Scientist: The target is the twitching motility response regulator PilH from Breoghania: MATALIVDDDPDWLTLIEIVLGKEGMGTMKCTEGRGAFDVARMEHPDLIILDVFMPGVDGFQLLWQLQNTPETKEIPIVMVSSRDSVMDVSWGERLGAFTYISKNAPFKELAPLLAEAASAALSAAAQDRMSDAG

The starting binder is a nanobody: EVQLVESGGGVVQPGGSLRLSCAASGSILDMDLLAWYRQAPGKQRELVALIIDEDYAGSADSVKGRFTISRVNAKDTVYLQMNSLRPEDTALYYCYMLRERGGSSDEYWGQGTLVTVSS

In silico complex, binder last:
């Protein structure tokens, strides 16, 4: 069973994302403070990270960069889920290595299946890379 | 305009059960989110359970395994089944519904029903 780390300071969003991923058969870990999220990712080795940009005291783009540039975490796929959804914000997330970027401003009926599909695709891509490395 | 009326609150002993109902004055089929929130004295309001469309439904960690949200569309009613109640579940419970329309949204809140869990 795959496990996702959800990093978002809004407890309602943590619950919503957990419910969507749980329907897809994933376990979840939640981190309400971005400051500790890097250490949790290193210690717990989640299969996927769901990451918000807007968090008190933490720049989600900087956290994304840090995760992608640290050997222990660089292979963990990251899906951004954020209310910052300008073309520039999305482009920055993708350039920094996010697997994909989902807007919190989308209607919930659209957001939930998009998140489920993105999470599944991210896990599949990561699994394929590990199989290639092993061969 | 949709009005939400909660009922089913009351006083119950620890370990007991209650079922809350939220009757809407209009159809709930076109709602994008149906939810229950609660607010205990001195605390911020917190999400308890939600339904998004027909596929995604669940409860917050604090009540997972004990509370179940459901709906009966023919009655335009949303329910919260609360089992294994604890003193910390004591709160005013609010029904919430959201309808999204293009670039805007309509939020509907009930007035709340009080649940008290005490010996």
């Amino acid at each position: 069973m795959a496990t996702a780390l959800i990093v978002d300071d809004d407890p309602d969003w943590l619950t919503l994302i957990e419910i969507v991923l749980g329907k897809e058969g994933m376990g979840t870990m939640k981190c309400t403070e971005g400051r500790g999220a890097f250490d949790v990712a290193r210690m717990e080795h989640p299969d996927l990270i769901i990451l918000d940009v807007f968090m008190p005291g933490v720049d989600g783009f900087q956290l994304l960069w840090q995760l992608q540039n640290t050997p222990e975490t660089k292979e963990i796929p990251i899906v951004m889920v954020s209310s910052r959804d300008s073309v520039m914000d999305v482009s920055w997330g993708e350039r920094l290595g996010a697997f994909t970027y989902i807007s919190k401003n989308a209607p919930f009926k659209e957001l939930a299946p998009l998140l489920a599909e993105a999470a599944s695709a991210a896990l599949s891509a990561a699994a394929q890379d590990r199989m290639s490395d092993a061969g | 305009e949709v009005q939400l009326v909660e009922s089913g609150g009351g006083v119950v002993q620890p370990g007991g059960s209650l079922r809350l109902s939220c009757a809407a004055s209009g159809s709930i089929l076109d709602m994008d989110l149906l939810a229950w929130y609660r607010q205990a004295p001195g605390k911020q309001r917190e999400l308890v359970a939600l339904i998004i469309d027909e596929d995604y439904a669940g409860s917050a960690d604090s009540v997972k395994g004990r509370f179940t949200i459901s709906r009966v569309n023919a009655k335009d009613t949303v329910y919260l089944q609360m089992n294994s109640l604890r003193p910390e579940d004591t709160a005013l419970y609010y029904c919430y519904m959201l309808r999204e329309r293009g670039g805007s949204s309509d939020e509907y809140w009930g007035q709340g029903t009080l649940v008290t869990v005490s010996s």

Where do they meet?

Colleague: Structures and binding outcomes here are computed predictions, not laboratory measurements. Numbering is sequential along each chain, rather than by an antibody scheme.

The site is a mostly helical, hydrophobic patch with charged edges. In the binder's CDR2, Leu50, Ile52 and Tyr56 cover target Leu16, Ile19, Val20 and Ala112. Binder Leu33, Ile52 and Leu98 gather around target Phe108. Salt bridges join binder Asp32, Asp61 and Lys64 to target Lys109, Lys30 and Glu18, respectively.

Scientist: Each round modifies the parent, the best binder so far. What comes of aspartate 55 to asparagine with tyrosine 56 to phenylalanine, both in CDR2?

Colleague: The pair underperforms in silico. Binder Tyr56 lies against target Val20, Lys23, Ala112 and Pro113; phenylalanine, lacking the hydroxyl, loses Pro113. Asn55 gains a backbone hydrogen bond to target Lys23 and the framework adds contacts, but binder Ile52 loses packing and Asp61 its salt bridge. Those losses may outweigh the gains.

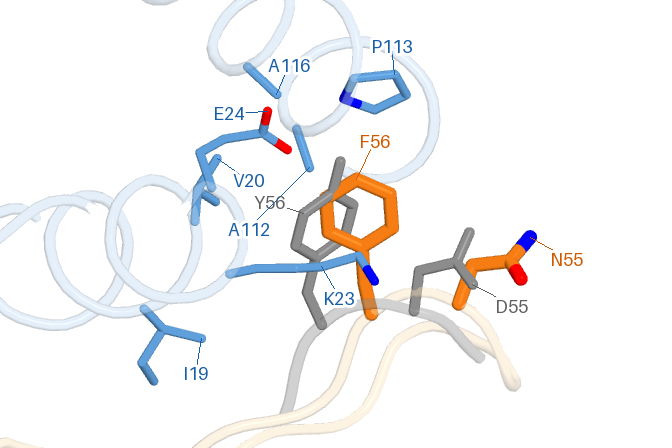
Tyrosine 56 to phenylalanine and aspartate 55 to asparagine near target Val20, Lys23 and Pro113, with old side chains gray, new ones orange and target residues blue. In every panel, a dashed line is a polar contact in that particular model; the text counts only contacts that most of the models share.

Scientist: And tyrosine 56 to lysine, with leucine 98 to glutamate in CDR3?

Colleague: That scores far below the parent, with no reliable placement on the target. Both replacements put charge where side chains covered nonpolar surface, including target Phe108 beside binder Leu98. Burying either charge could be costly.

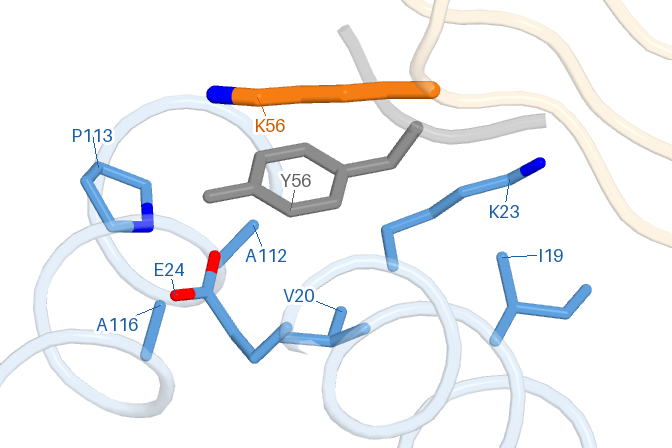
Tyrosine 56 to lysine near target Val20, Lys23 and Ala112.

Scientist: What about methionine 31 to isoleucine in CDR1, plus aspartate 55 to leucine?

Colleague: The predicted effect is neutral, so the parent stays. Binder Met31 only grazes target Lys109, and isoleucine makes no lasting contact. Position 55 just brushes target Lys23 either way. Both seem peripheral.

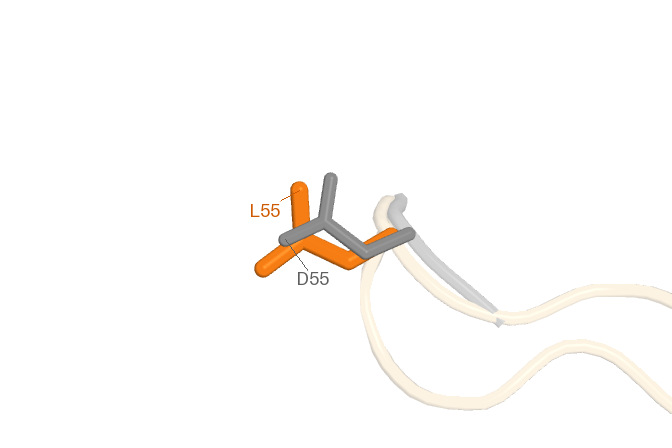
Aspartate 55 to leucine, with no target residue close enough to draw.

Scientist: How does a round with alanine 57 to glutamate in CDR2 and glutamate 100 to glutamine in CDR3 go?

Colleague: It outperforms the parent in silico, and both replacements carry forward. Position 57 still skims target Ile19. Gln100, like the glutamate, rests on target Pro107 and hydrogen-bonds to the Phe108 backbone, while binder Asp53 gains packing against target Lys109. A neutral amide may be easier to bury, though neither replacement is tested alone.

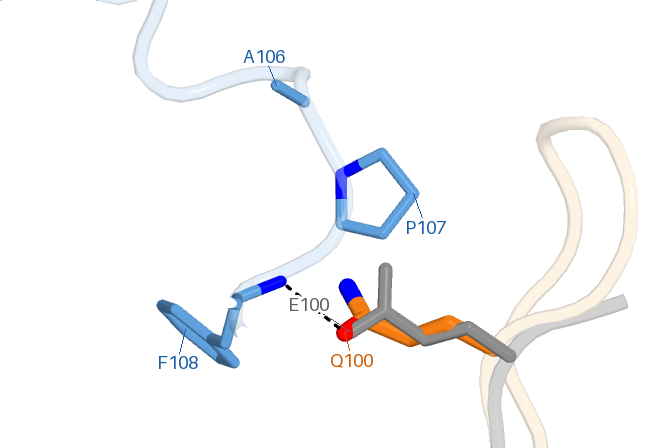
Glutamate 100 to glutamine beside target Ala106, Pro107 and Phe108.

Scientist: Next, aspartate 32 to glycine in CDR1 and tyrosine 56 to serine?

Colleague: The modelled interaction gets much weaker, and no dependable pose emerges. Binder Asp32 leans on target Lys109 in the parent, and Tyr56 spans a broad surface. Such small substitutes probably give up that packing.

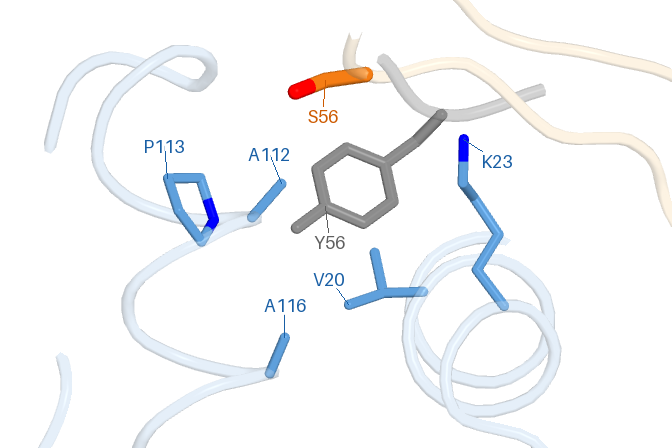
Tyrosine 56 to serine near target Val20, Lys23 and Pro113.

Scientist: What does leucine 50 to phenylalanine do alone, in CDR2?

Colleague: Its predicted effect is strongly negative. Binder Leu50 nestles against target Leu16 and Ile19, whereas the variant cannot be placed with confidence. Phenylalanine is also hydrophobic, so the likely problem is its larger, rigid shape.

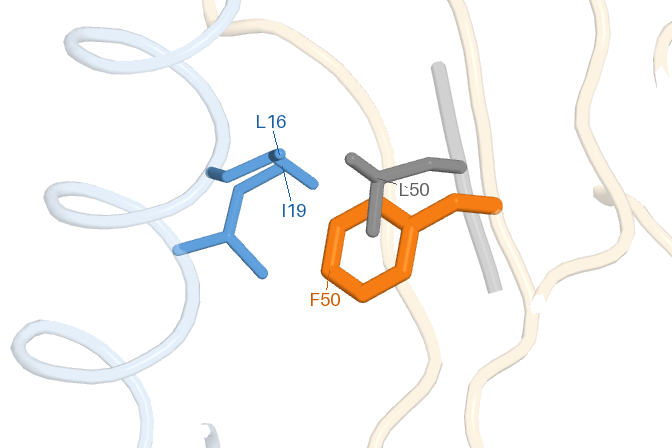
Leucine 50 to phenylalanine beside target Leu16 and Ile19.

Scientist: And aspartate 53 to glutamate with glycine 58 to phenylalanine, also in CDR2?

Colleague: This is expected to be a much weaker binder, with no settled pose. In the parent, Asp53 meets target Lys109 and Gly58 lightly touches target Ile19. A ring may not fit where glycine sits, but the longer acid could also contribute.

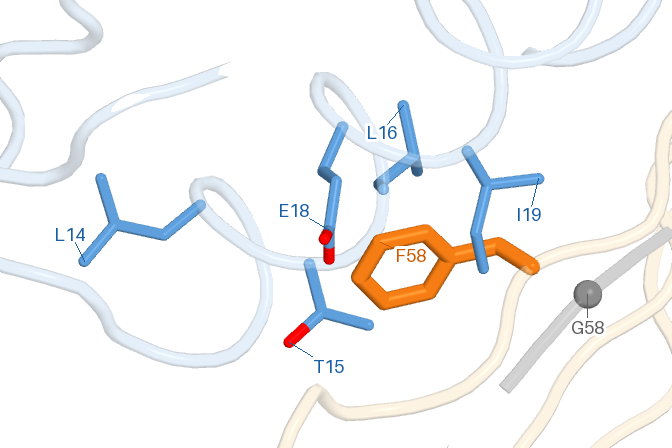
Glycine 58 to phenylalanine, overlaid on the parent's pose near target Thr15, Glu18 and Ile19.

Scientist: How about leucine 50 to tyrosine?

Colleague: It underperforms badly in silico, leaving the binder's placement uncertain. As with phenylalanine, an aromatic ring seems a poor match for the space leucine fills against target Leu16 and Ile19.

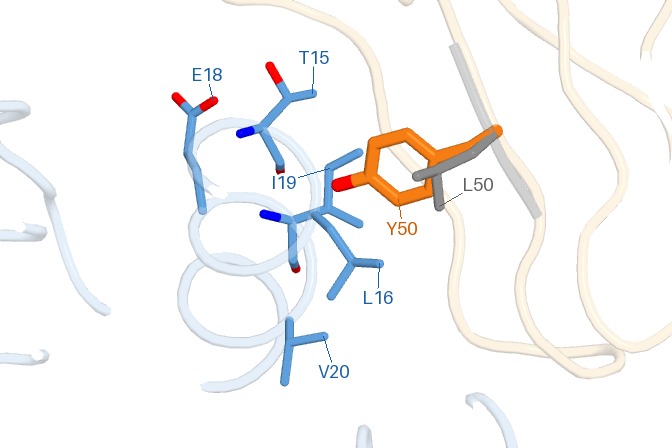
Leucine 50 to tyrosine, overlaid on the parent's pose near target Leu16 and Ile19.

Scientist: And leucine 98 to isoleucine?

Colleague: The modelled interaction gets stronger, making this the new parent. Either side chain presses against target Phe108, but now binder Gln100 packs against that residue too. Moving the branch nearer the backbone may refine the local fit while preserving hydrophobic character.

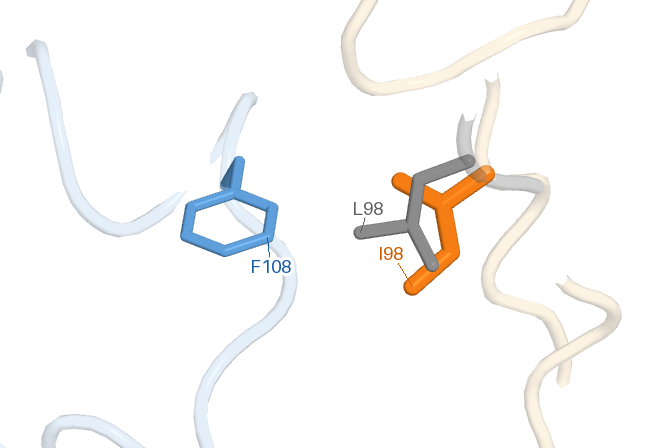
Leucine 98 to isoleucine beside target Phe108.

Scientist: What happens with leucine 50 to phenylalanine plus tyrosine 56 to arginine?

Colleague: The combination scores far below the parent and has no trustworthy pose. It alters the binder's cover over target Leu16, Ile19 and Val20. Phe50 is already damaging alone in an earlier parent, so arginine's share is unclear.

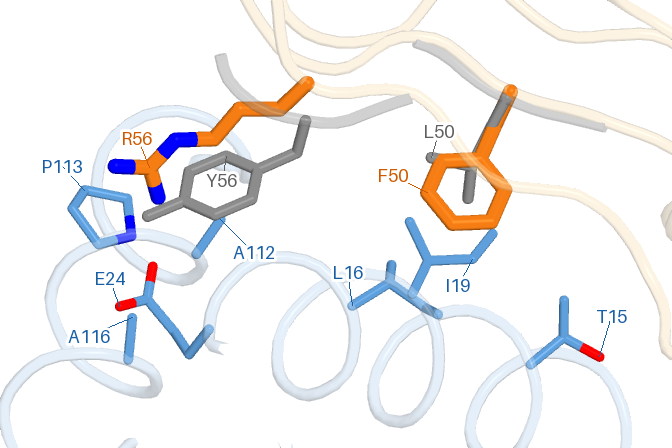
Tyrosine 56 to arginine and leucine 50 to phenylalanine, overlaid on the parent's pose near target Leu16, Ile19 and Ala112.

Scientist: Suppose the round is isoleucine 98 to leucine with glutamine 100 to methionine?

Colleague: The predicted effect is sharply negative, and the pose becomes unreliable. Earlier parents dock with Leu98, which points to methionine. Its side chain lacks the amide of binder Gln100 and presumably cannot keep the hydrogen bond to the backbone of target Phe108.

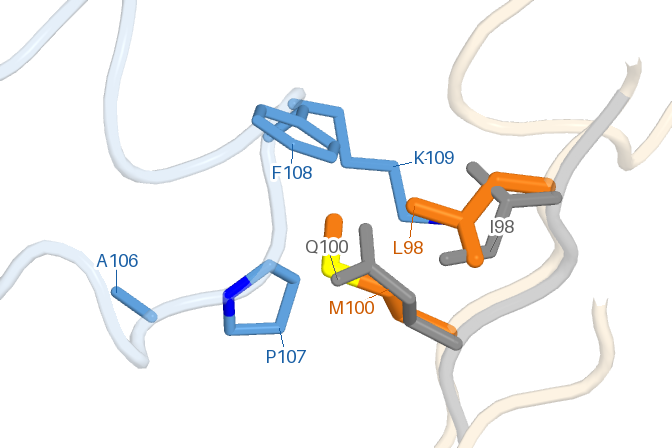
Glutamine 100 to methionine and isoleucine 98 to leucine, overlaid on the parent's pose near target Pro107 and Phe108.

Scientist: What about leucine 29 to arginine in CDR1, with aspartate 53 to glycine?

Colleague: This is expected to be a stronger binder, and it becomes the parent. Position 29 has no stable target contact before or after, and Gly53 only grazes target Lys109, where aspartate packed. However, binder Asp30 gains a backbone hydrogen bond to that lysine. In the framework, Tyr37 now packs against and hydrogen-bonds to target Asp12, while Leu47 loses its backbone hydrogen bond there. Glycine's flexibility may let the binder settle differently, though arginine could contribute.

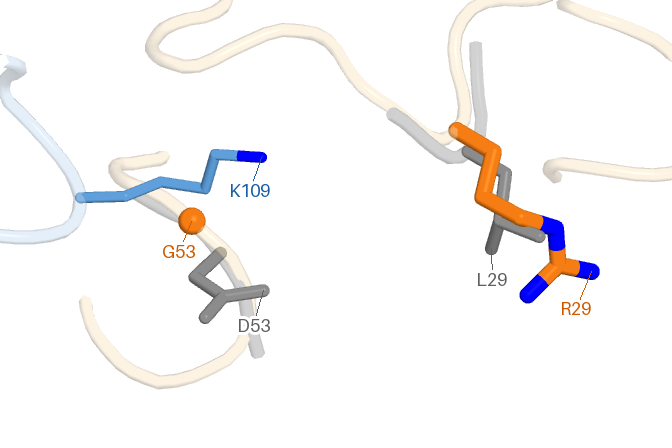
Aspartate 53 to glycine and leucine 29 to arginine, with target Lys109.

Scientist: And aspartate 32 to glutamate with tyrosine 56 to arginine?

Colleague: In silico, it falls far below the parent, with no convincing docked arrangement. The longer acid may disturb packing against target Lys109, while arginine trades an aromatic ring for positive charge near target Lys23. Either could be responsible.

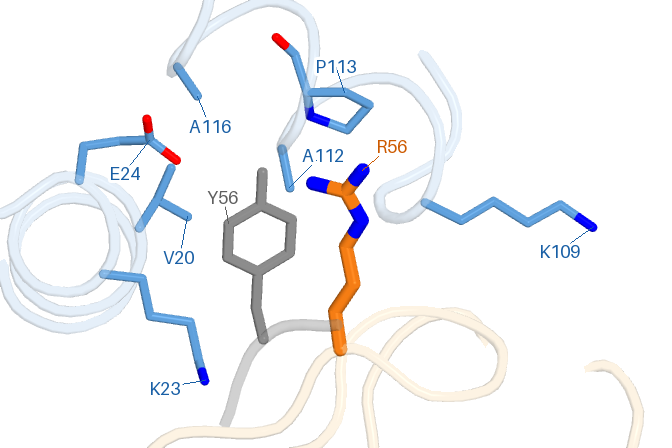
Tyrosine 56 to arginine near target Val20, Lys23 and Glu24.

Scientist: How do leucine 50 to glutamate and glutamate 57 to aspartate fare?

Colleague: The modelled interaction gets far weaker, and the pose is unresolved. Binder Glu57 hardly reaches target Ile19, so the likelier cause is a charge replacing Leu50 against hydrophobic target Leu16 and Ile19, although the pairing leaves that unproven.

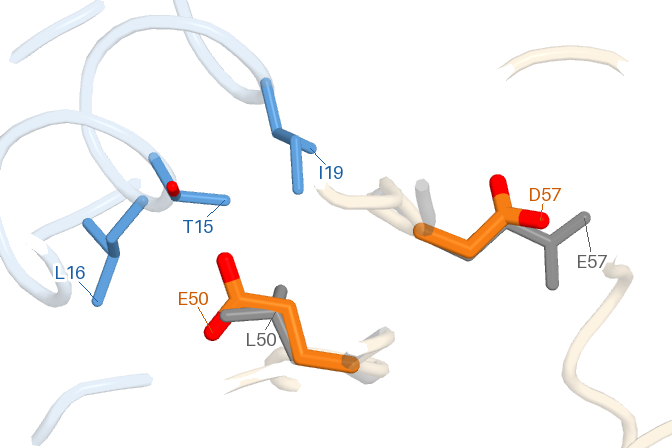
Leucine 50 to glutamate and glutamate 57 to aspartate, overlaid on the parent's pose near target Thr15, Leu16 and Ile19.

Scientist: What of glycine 53 to aspartate, with serine 104 to threonine in CDR3?

Colleague: The predicted effect is negative, so the parent stands. Position 104 has no steady target contact either way, and Asp53 loses glycine's faint touch on target Lys109. The contacts gained by binder Asp30 and Tyr37 disappear, and Leu47 regains its hydrogen bond. Since Arg29 remains, this reversal suggests Gly53 supports that arrangement, though threonine's influence cannot be excluded.

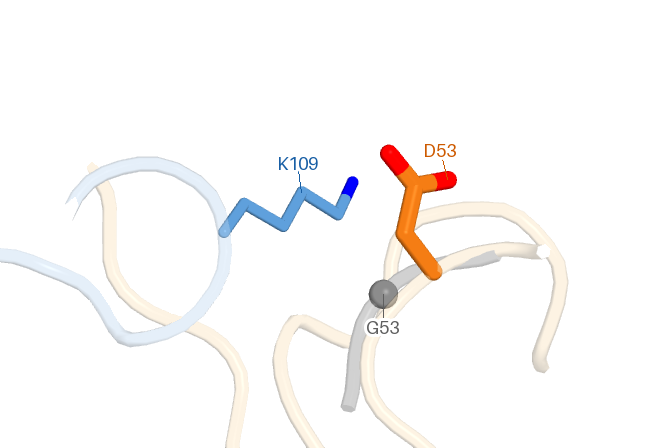
Glycine 53 to aspartate near target Lys109.

Scientist: Which design is best overall?

Colleague: The one carrying Arg29, Gly53, Glu57, Ile98 and Gln100. It scores far above the start and has a confidently predicted interface: EVQLVESGGGVVQPGGSLRLSCAASGSIRDMDLLAWYRQAPGKQRELVALIIGEDYEGSADSVKGRFTISRVNAKDTVYLQMNSLRPEDTALYYCYMIRQRGGSSDEYWGQGTLVTVSS

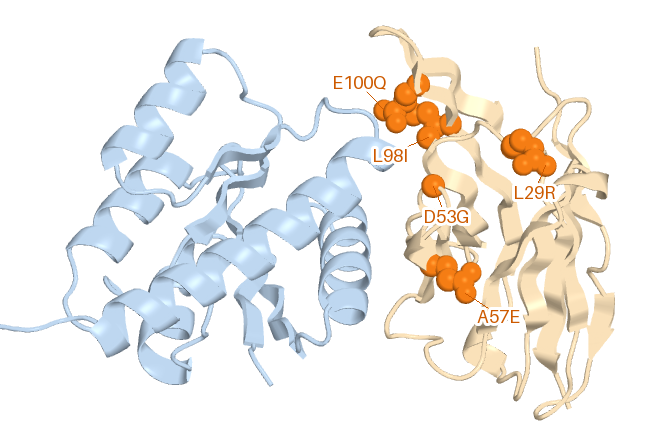
The final complex, with the target pale blue, the binder pale orange and side chains that differ from the start as orange spheres.

Scientist: So what does this target want from a binder?

Colleague: The predictions favor closely fitted aliphatic side chains: binder Leu50 against target Leu16 and Ile19, and binder Leu33, Ile52 and Ile98 around target Phe108. They favor a polar residue such as glutamine at binder position 100, to hydrogen-bond with that phenylalanine's backbone. Tyrosine seems preferred at 56 and glycine at 53, although neither position is changed alone.

Around this core, binder Asp30 and Asp32 meet target Lys109. The framework contributes too, with Tyr37 and Leu47 on target Asp12, and salt bridges from binder Asp61 and Lys64.

The predictions argue against aromatic rings at binder position 50 and methionine at 100. Less certainly, they disfavor charge at 50, 56 or 98, bulk at 58, and shrinking the side chains at 32 and 56.